# A nanobody against a Boletus lectin domain, one replacement at a time

Our target is the CCL2-like lectin domain-containing protein from Boletus, possibly shown here as a single domain.

Target sequence: MAYNGPNPGNYYIINSVLSPTGDQLATNYIGNNVPLVVSTALQFMTQRWKVTGEPNAPQAIAPLVDLHREAGPAGNFAEALLAAGFTWGMTPSGDGYTIADPNSANVWAINIAAEGQQVVLVPQGVGKTQLQVWKFVPA

Starting nanobody, numbered straight along the chain: QVQLVESGGGLVQPGGSLRLSCAASRSISDFNLMGWYRQAPGKERESVASHLREGNTVYADSVKGRFTISRDNAKNTVYLQMNSLKPEDTAVYYCTTIDRRTYLTSWGQGTQVTVSS

Backbone model:
């Protein structure tokens, strides 16, 4: 695995594709044990994520508002689960990253670029690959 | 669809207190998140406080220890108790919700808070 993720730090995690109205879509923590969603990027505290771990290895992604939780795989979704060592392999793609489950090689995606879309886990490169690329913007 | 009605804003002196209310037209159990954000003239909007469905509360660093978010499920109302107000708290305060089924965000019309001597 040739991971090369962002430096450890706090980020907004923004889909590479803008909404039809031109808004950035930021990953949003909206509750425990439910899928992550994208919302219009409005600098909500729930849109801030802590990335830990070395960039050349799988990295943890935690909601800054509750560091007892981590983004983890739950069926076909990324969800805010109780932290249990969940990690994601980040690989550069354009000016962002793909975010892969190292165990299945499925990546974070949204099905369309719209507010309220759930973050799903899909095979990398299947479907609209631009929706599988995420910018990590310092928060 | 949800209607959100904010109230409780006004003019207050530094060090004073206000309680904002946000009445929802539907049960609070319909939302994964209810919260408050604010926007001052010429500044970017910022999240102030959020109440998640599971009961967790979160606060911006600038308001921790001064503001308290709470809810009354029977009244479908979320509150923001604002104590020790400072001039930099002057802003329009908006109530927000995220629907737990559609994940869409709804916004109130806002209520003005002005902290001035």
């Amino acid at each position: 695995m040739a991971y090369n993720g962002p430096n450890p730090g706090n980020y907004y995690i923004i889909n590479s594709v803008l909404s039809p109205t031109g808004d950035q879509l930021a990953t949003n923590y909206i509750g425990n044990n439910v899928p992550l969603v994208v919302s219009t990027a409005l600098q909500f505290m729930t849109q801030r994520w802590k990335v830990t771990g070395e960039p050349n290895a799988p990295q943890a992604i935690a909601p800054l508002v509750d560091l007892h939780r981590e983004a983890g795989p739950a069926g076909n979704f990324a969800e805010a689960l109780l932290a249990a060592g969940f990690t994601w392999g980040m690989t550069p793609s354009g000016d962002g990253y793909t975010i892969a489950d190292p165990n299945s090689a499925n990546v974070w995606a949204i099905n369309i670029a719209a507010e309220g879309q759930q973050v799903v886990l899909v095979p990398q490169g299947v479907g609209k690959t631009q929706l599988q690329v995420w910018k990590f913007v310092p928060a | 669809q949800v209607q959100l009605v904010e109230s409780g804003g006004g003019l207050v002196q530094p060090g004073g207190s206000l309680r904002l209310s946000c009445a929802a037209s539907r049960s609070i159990s319909d939302f994964n998140l209810m919260g408050w954000y604010r926007q001052a003239p010429g500044k970017e909007r910022e999240s102030v406080a959020s109440h998640l469905r599971e009961g967790n509360t979160v606060y911006a660093d600038s308001v921790k220890g001064r503001f308290t978010i709470s809810r009354d499920n029977a009244k479908n109302t979320v509150y923001l108790q604002m104590n020790s107000l400072k001039p930099e708290d002057t802003a329009v305060y908006y109530c927000t919700t995220i629907d737990r089924r559609t994940y869409l965000t709804s916004w109130g019309q806002g209520t003005q808070v002005t902290v001035s001597s």

Every structure and every effect in this talk is computed, from models of the interface; none is measured at the bench.

## Design 1: L33F

We begin in CDR1, with Leu33 replaced by phenylalanine. In the template, Leu33 only grazes the target's Thr46. Under L33F, the predicted affinity of this binder moves downward, so the template stays as it is. The model doesn't settle on a pose we can trust, so there are no new contacts to read. Phenylalanine is bulkier than leucine, and this spot may lack room for it.

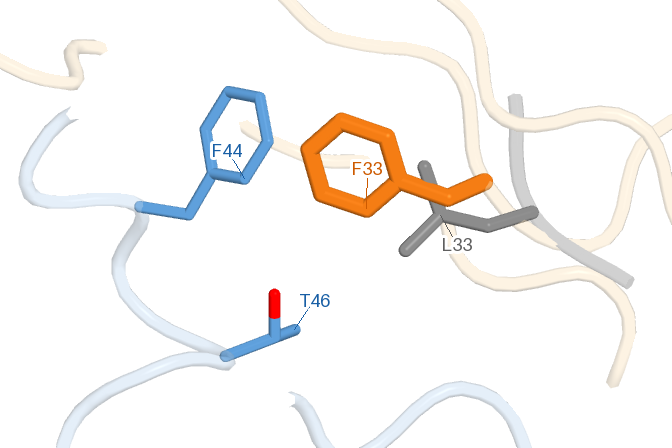
Close-up of L33F, with the old side chain in gray, the new one in orange, and the target's Phe44 and Thr46 in blue. Throughout, dashed lines are the polar contacts of just the one model drawn; the text counts only contacts that most of the models share.

## Design 2: T96Y

Now CDR3, where Thr96 becomes tyrosine. Thr96 has no steady contact with the target. The T96Y variant is built from the running best, and toward the target it is predicted to be much the stronger binder. It becomes the new template. Tyr96 now packs against the target's Phe44, and the backbone of the binder's Thr105 gains a hydrogen bond to the target's Glu115. The likely reason is aromatic: tyrosine offers Phe44 a broad ring, where threonine has only a small side chain.

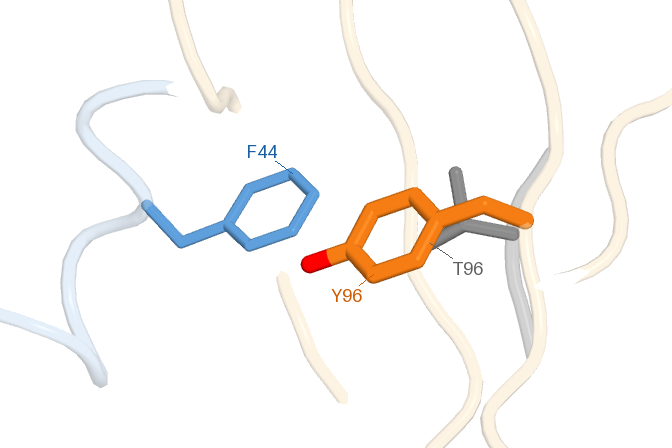
Close-up of T96Y beside the target's Phe44.

## Design 3: L52Q/Y103W

Two replacements come together here. Leu52, in CDR2, packs on the target's Tyr29. Tyr103, in CDR3, packs on the target's Ile30, Val37, Gly116 and Gln118, and also hydrogen-bonds to Gln118. The L52Q/Y103W variant's affinity is estimated to be far lower than that of the running best, and the template stands. No reliable pose emerges. Glutamine is polar where leucine is greasy, and tryptophan is larger than tyrosine; either change could hurt, and the pair doesn't tell us which does.

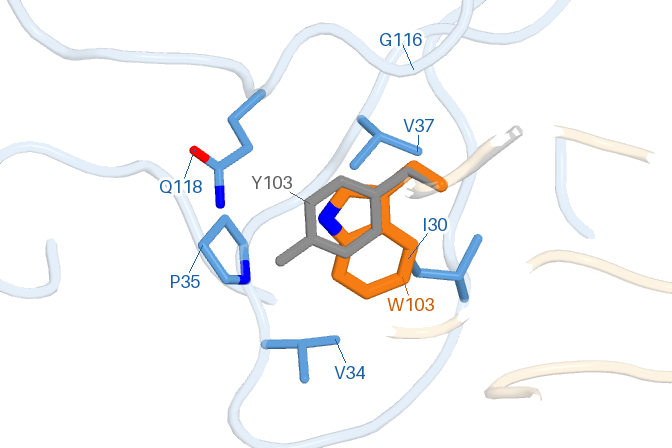
Close-up of Y103W, laid onto the earlier design's pose, with the target's Ile30, Val34, Pro35, Val37, Gly116 and Gln118.

## Design 4: N32L/V58Y

Next, Asn32 in CDR1 becomes leucine, and Val58 in CDR2 becomes tyrosine. Asn32 packs on the target's Ile30; Val58 packs on the target's Met45 and Val65. Relative to the running best, N32L/V58Y is predicted to bind better, and both replacements are carried forward. Leu32 keeps the Ile30 contact. Tyr58 hydrogen-bonds to the target's Tyr29 and Asp66 and packs on both, as well as on Val65. There is a price: the binder's Tyr37 loses its contacts with the target's Leu42. Tyrosine can pack and hydrogen-bond at once, which valine's side chain can't, and that may explain much of the gain, though the two replacements aren't tested apart.

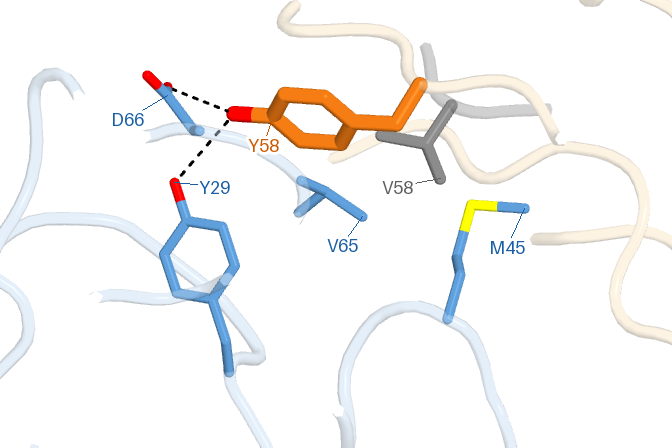
Close-up of V58Y, with the target's Tyr29, Met45, Val65 and Asp66.

## Design 5: Y103I/L104P

Back to CDR3. Tyr103 has the four packing partners and the hydrogen bond we met earlier, and its neighbor Leu104 packs on the target's Glu115. Predicted affinity for the target after Y103I/L104P: sharply reduced. The template holds. Neither new residue keeps a steady contact, and the whole binder shifts. In the new pose its Arg45 forms a salt bridge with the target's Asp23, but that doesn't rescue the design. Proline is rigid and isoleucine has no ring, so the loop may no longer hold its place; which replacement matters more is unclear.

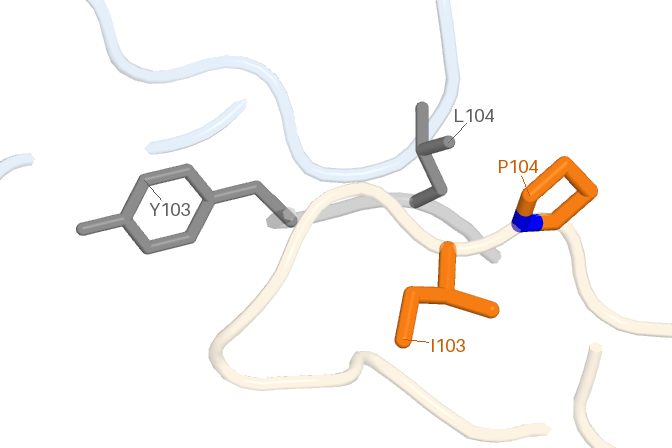
Close-up of Y103I/L104P, with the old binder laid onto the new pose and no target residue close enough to be drawn.

## Design 6: Y103N

Here Tyr103 changes alone, to asparagine, with the same target contacts at stake. What Y103N does to predicted binding, relative to the running best, is reduce it greatly. The template remains. The modelled pose is too uncertain to yield contacts. Asparagine is small and has no ring, so in this template it probably covers too little of the surface that tyrosine does.

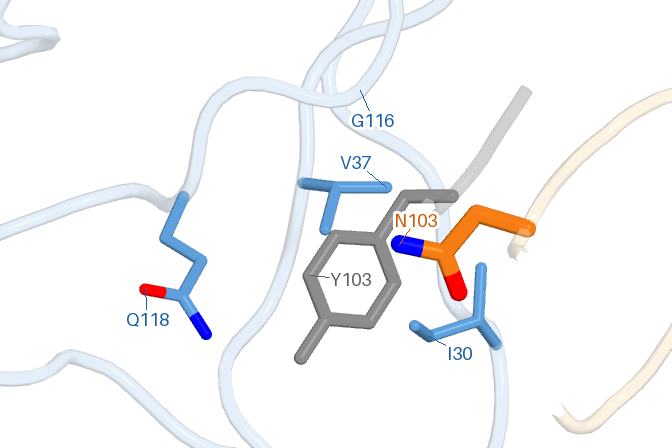
Close-up of Y103N, with the target's Ile30, Val37, Gly116 and Gln118.

## Design 7: T102L/T105K

Two threonines in CDR3 change: Thr102 to leucine and Thr105 to lysine. Thr102 makes only marginal contact with the target's Gly116. Thr105 hydrogen-bonds to the target's Glu115 through both its backbone and its side chain. Under T102L/T105K, the predicted affinity of this binder moves sharply downward, and we keep the template. The pose can't be trusted. Lysine's positive charge might be expected to suit Glu115, yet it is also much longer than threonine, and may not fit so close. The pairing leaves that open.

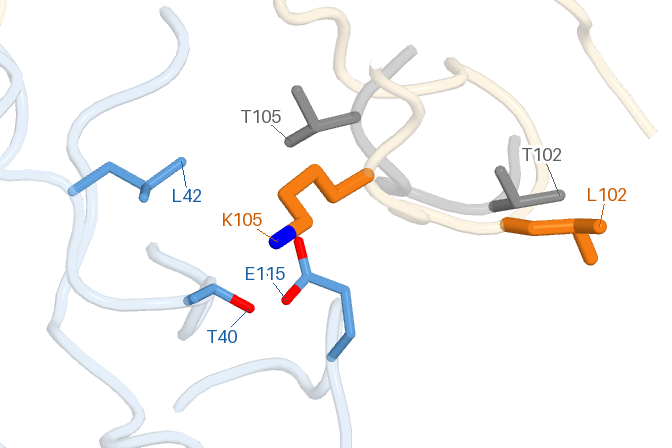
Close-up of T102L/T105K, with the target's Thr40, Leu42 and Glu115.

## Design 8: E54D

In CDR2, Glu54 becomes aspartate. The glutamate side chain hydrogen-bonds to the backbone of the target's Asn32. The E54D variant is built from the running best; toward the target, it is predicted to be much the weaker binder. The template is unchanged. Asp54 still hydrogen-bonds to the target's Asn32, but elsewhere the binder's Leu52 loses its packing on Gly31, and Tyr103 loses its hydrogen bond to Gln118. The charge is the same, so the shorter side chain is the likely culprit.

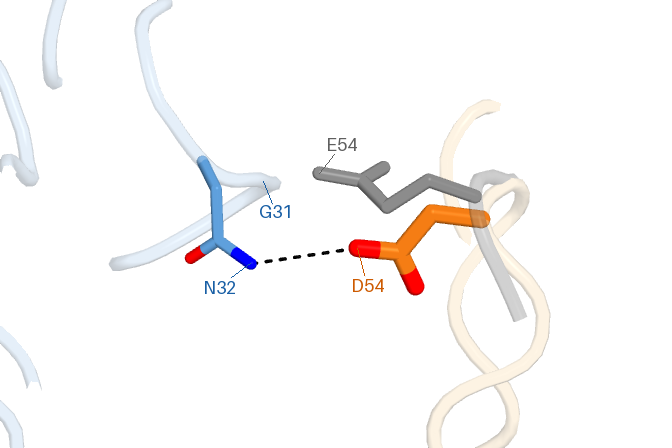
Close-up of E54D, with the target's Gly31 and Asn32.

## Design 9: Y59D/Y103V

Tyr59, in CDR2, just brushes the target's Met45, and it becomes aspartate. Tyr103, with its full set of contacts, becomes valine. The affinity of the Y59D/Y103V variant is estimated to be far lower than that of the running best, so the template stays. No dependable pose appears. Valine gives up both ring and hydroxyl, a plausible loss at 103, but the new charge at 59 may contribute too.

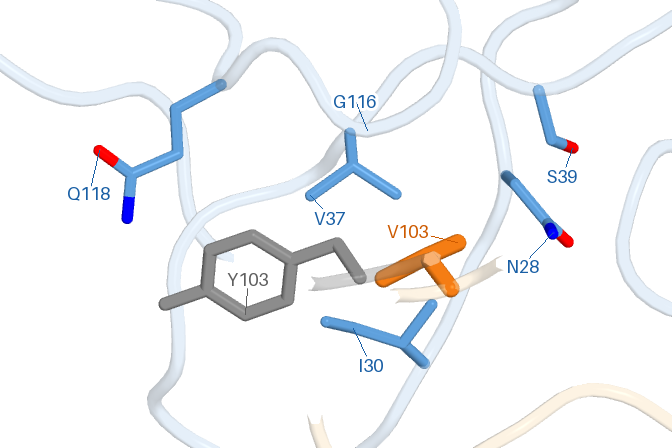
Close-up of Y103V, with the target's Asn28, Ile30, Val37, Ser39, Gly116 and Gln118.

## Design 10: L52F/Y103F

Leu52, now packing on the target's Tyr29 and Gly31, becomes phenylalanine, and so does Tyr103. Relative to the running best, L52F/Y103F is predicted to bind much worse. The template stays. Again the contacts can't be read. Phe103 keeps the ring but lacks the hydroxyl, so its side chain can't make the hydrogen bond to Gln118; the added bulk at 52 is an equally open suspect.

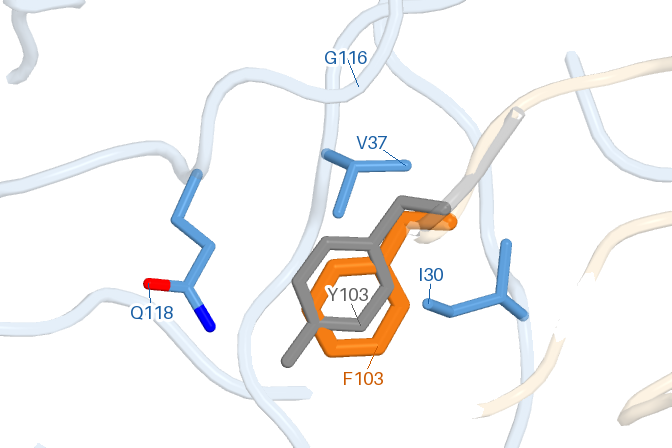
Close-up of Y103F, with the target's Ile30, Val37, Gly116 and Gln118.

## Design 11: Y96R

Tyr96, which packs on the target's Phe44, becomes arginine. Predicted affinity for the target after Y96R: strongly reduced. The template is kept, and the model offers no clear pose. Arginine brings a charge and loses the aromatic ring, probably a poor trade beside a phenylalanine.

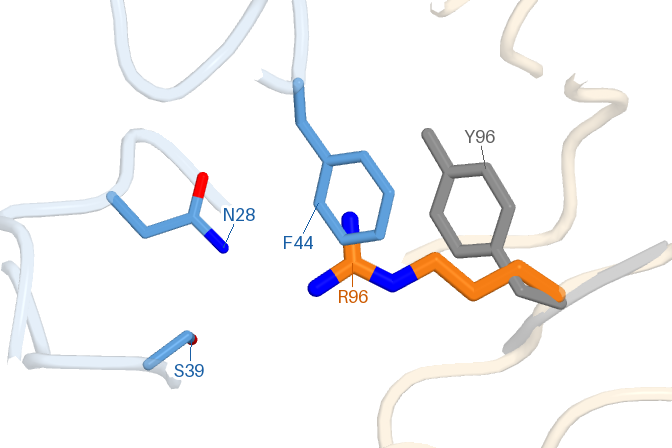
Close-up of Y96R, laid onto the earlier design's pose, with the target's Asn28, Ser39 and Phe44.

## Design 12: L52F/Y96T

Leu52 becomes phenylalanine once more, this time as Tyr96 returns to threonine. At stake are the packing on the target's Tyr29 and Gly31, and on its Phe44. What L52F/Y96T does to predicted binding, relative to the running best, is reduce it severely, and the template stands. The pose is unresolved. Losing the ring at 96 fits what we see with T96Y, but the share owed to Phe52 is unknown.

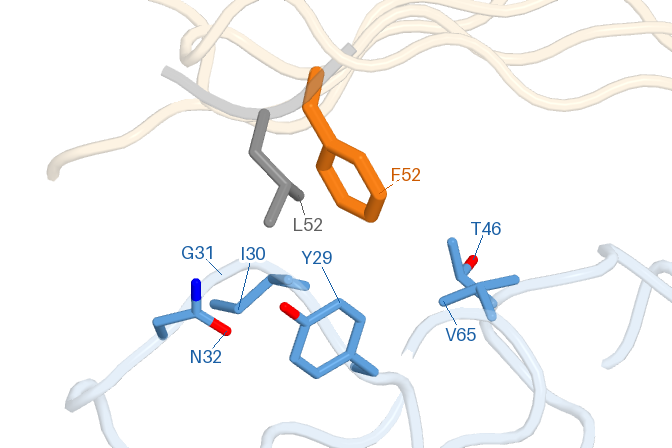
Close-up of L52F, with the target's Tyr29, Ile30, Gly31, Asn32, Thr46 and Val65.

## Design 13: Y58R/Y59R

Two neighboring tyrosines in CDR2 become arginine. Tyr58 packs on the target's Tyr29, Val65 and Asp66, with hydrogen bonds to Tyr29 and Asp66; Tyr59 hardly reaches Met45. Under Y58R/Y59R, the predicted affinity of this binder drops steeply. We stay with the template. No contacts can be assigned. A charge near Asp66 sounds attractive, but two arginines also remove two aromatic rings, and that may cost more.

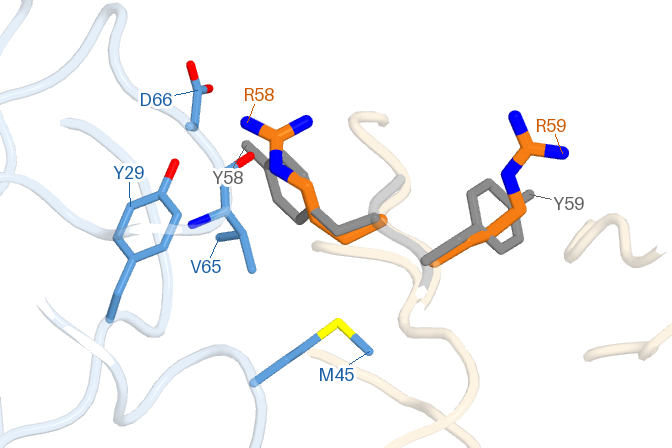
Close-up of Y58R/Y59R, laid onto the earlier design's pose, with the target's Tyr29, Met45, Val65 and Asp66.

## Design 14: E54H/Y58W

Glu54, bonded to the backbone of the target's Asn32, becomes histidine, and Tyr58 becomes tryptophan. The E54H/Y58W variant is built from the running best; toward the target, it is predicted to be by far the weaker binder. The template holds, and the pose stays uncertain. Histidine lacks glutamate's negative charge, and tryptophan is bulkier than tyrosine and has no hydroxyl. Either could be responsible.

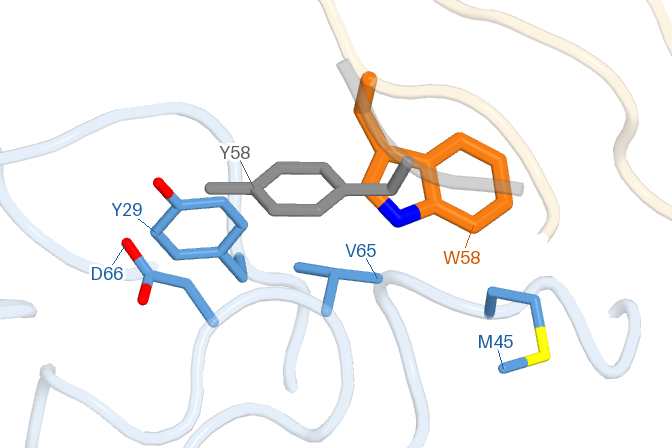
Close-up of Y58W, with the target's Tyr29, Met45, Val65 and Asp66.

## Design 15: L32Y/Y103N

Leu32, packing on the target's Ile30, becomes tyrosine, while Tyr103, with its familiar contacts, becomes asparagine. The L32Y/Y103N variant's affinity is estimated to be higher than that of the running best, and it becomes the template. Tyr32 packs on the target's Ile30 and Val34. Asn103 keeps Val37 and Gly116, and its side chain hydrogen-bonds to the backbone of Gly116. The binder's Ser50 gains packing on Met45, while Trp107 loses Phe44. Since Y103N is predicted to do badly with Leu32 in place, the aromatic ring at 32 probably makes up for the one lost at 103.

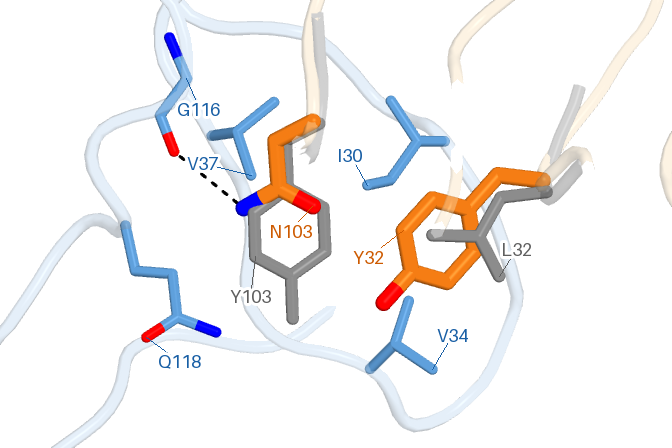
Close-up of L32Y/Y103N, with the target's Ile30, Val34, Val37, Gly116 and Gln118.

## The best design

That last variant is the best of the series, and is predicted to bind far better than the starting nanobody. It carries N32Y, V58Y, T96Y and Y103N.

Final nanobody: QVQLVESGGGLVQPGGSLRLSCAASRSISDFYLMGWYRQAPGKERESVASHLREGNTYYADSVKGRFTISRDNAKNTVYLQMNSLKPEDTAVYYCYTIDRRTNLTSWGQGTQVTVSS

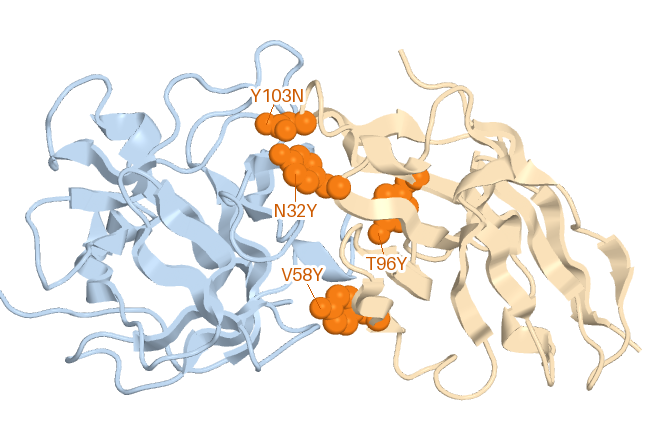
The whole final complex, with the target in pale blue, the binder in pale orange, and the side chains that differ from the start as orange spheres.

## What this target wants from a binder

The predictions favor aromatic side chains at three binder positions. Tyr96 meets the target's Phe44, and this is the clearest lesson, because T96Y and Y96R are each tested alone. Tyr58 serves Tyr29, Val65 and Asp66; arginine and tryptophan are both predicted to do badly there, though always with a partner change. Tyr32 covers Ile30 and Val34.

Position 103 depends on its surroundings. Asparagine is favored with Tyr32 and disfavored with Leu32, while tryptophan, isoleucine, valine and phenylalanine all appear only in losing pairs.

At 54, keep glutamate: even aspartate is predicted to cost a great deal. At 33, leucine is preferred to phenylalanine. Leu52, Leu104 and Thr105 are best left alone too, with more doubt, since their replacements are never tested singly. Around them, the unchanged framework residues Tyr37, Ser47 and Trp107 pack along the target's Leu42 to Met45 stretch.

What to avoid, on these predictions, is charge in place of the ring at 96, extra bulk at 33, and any change at 103 made without regard to 32.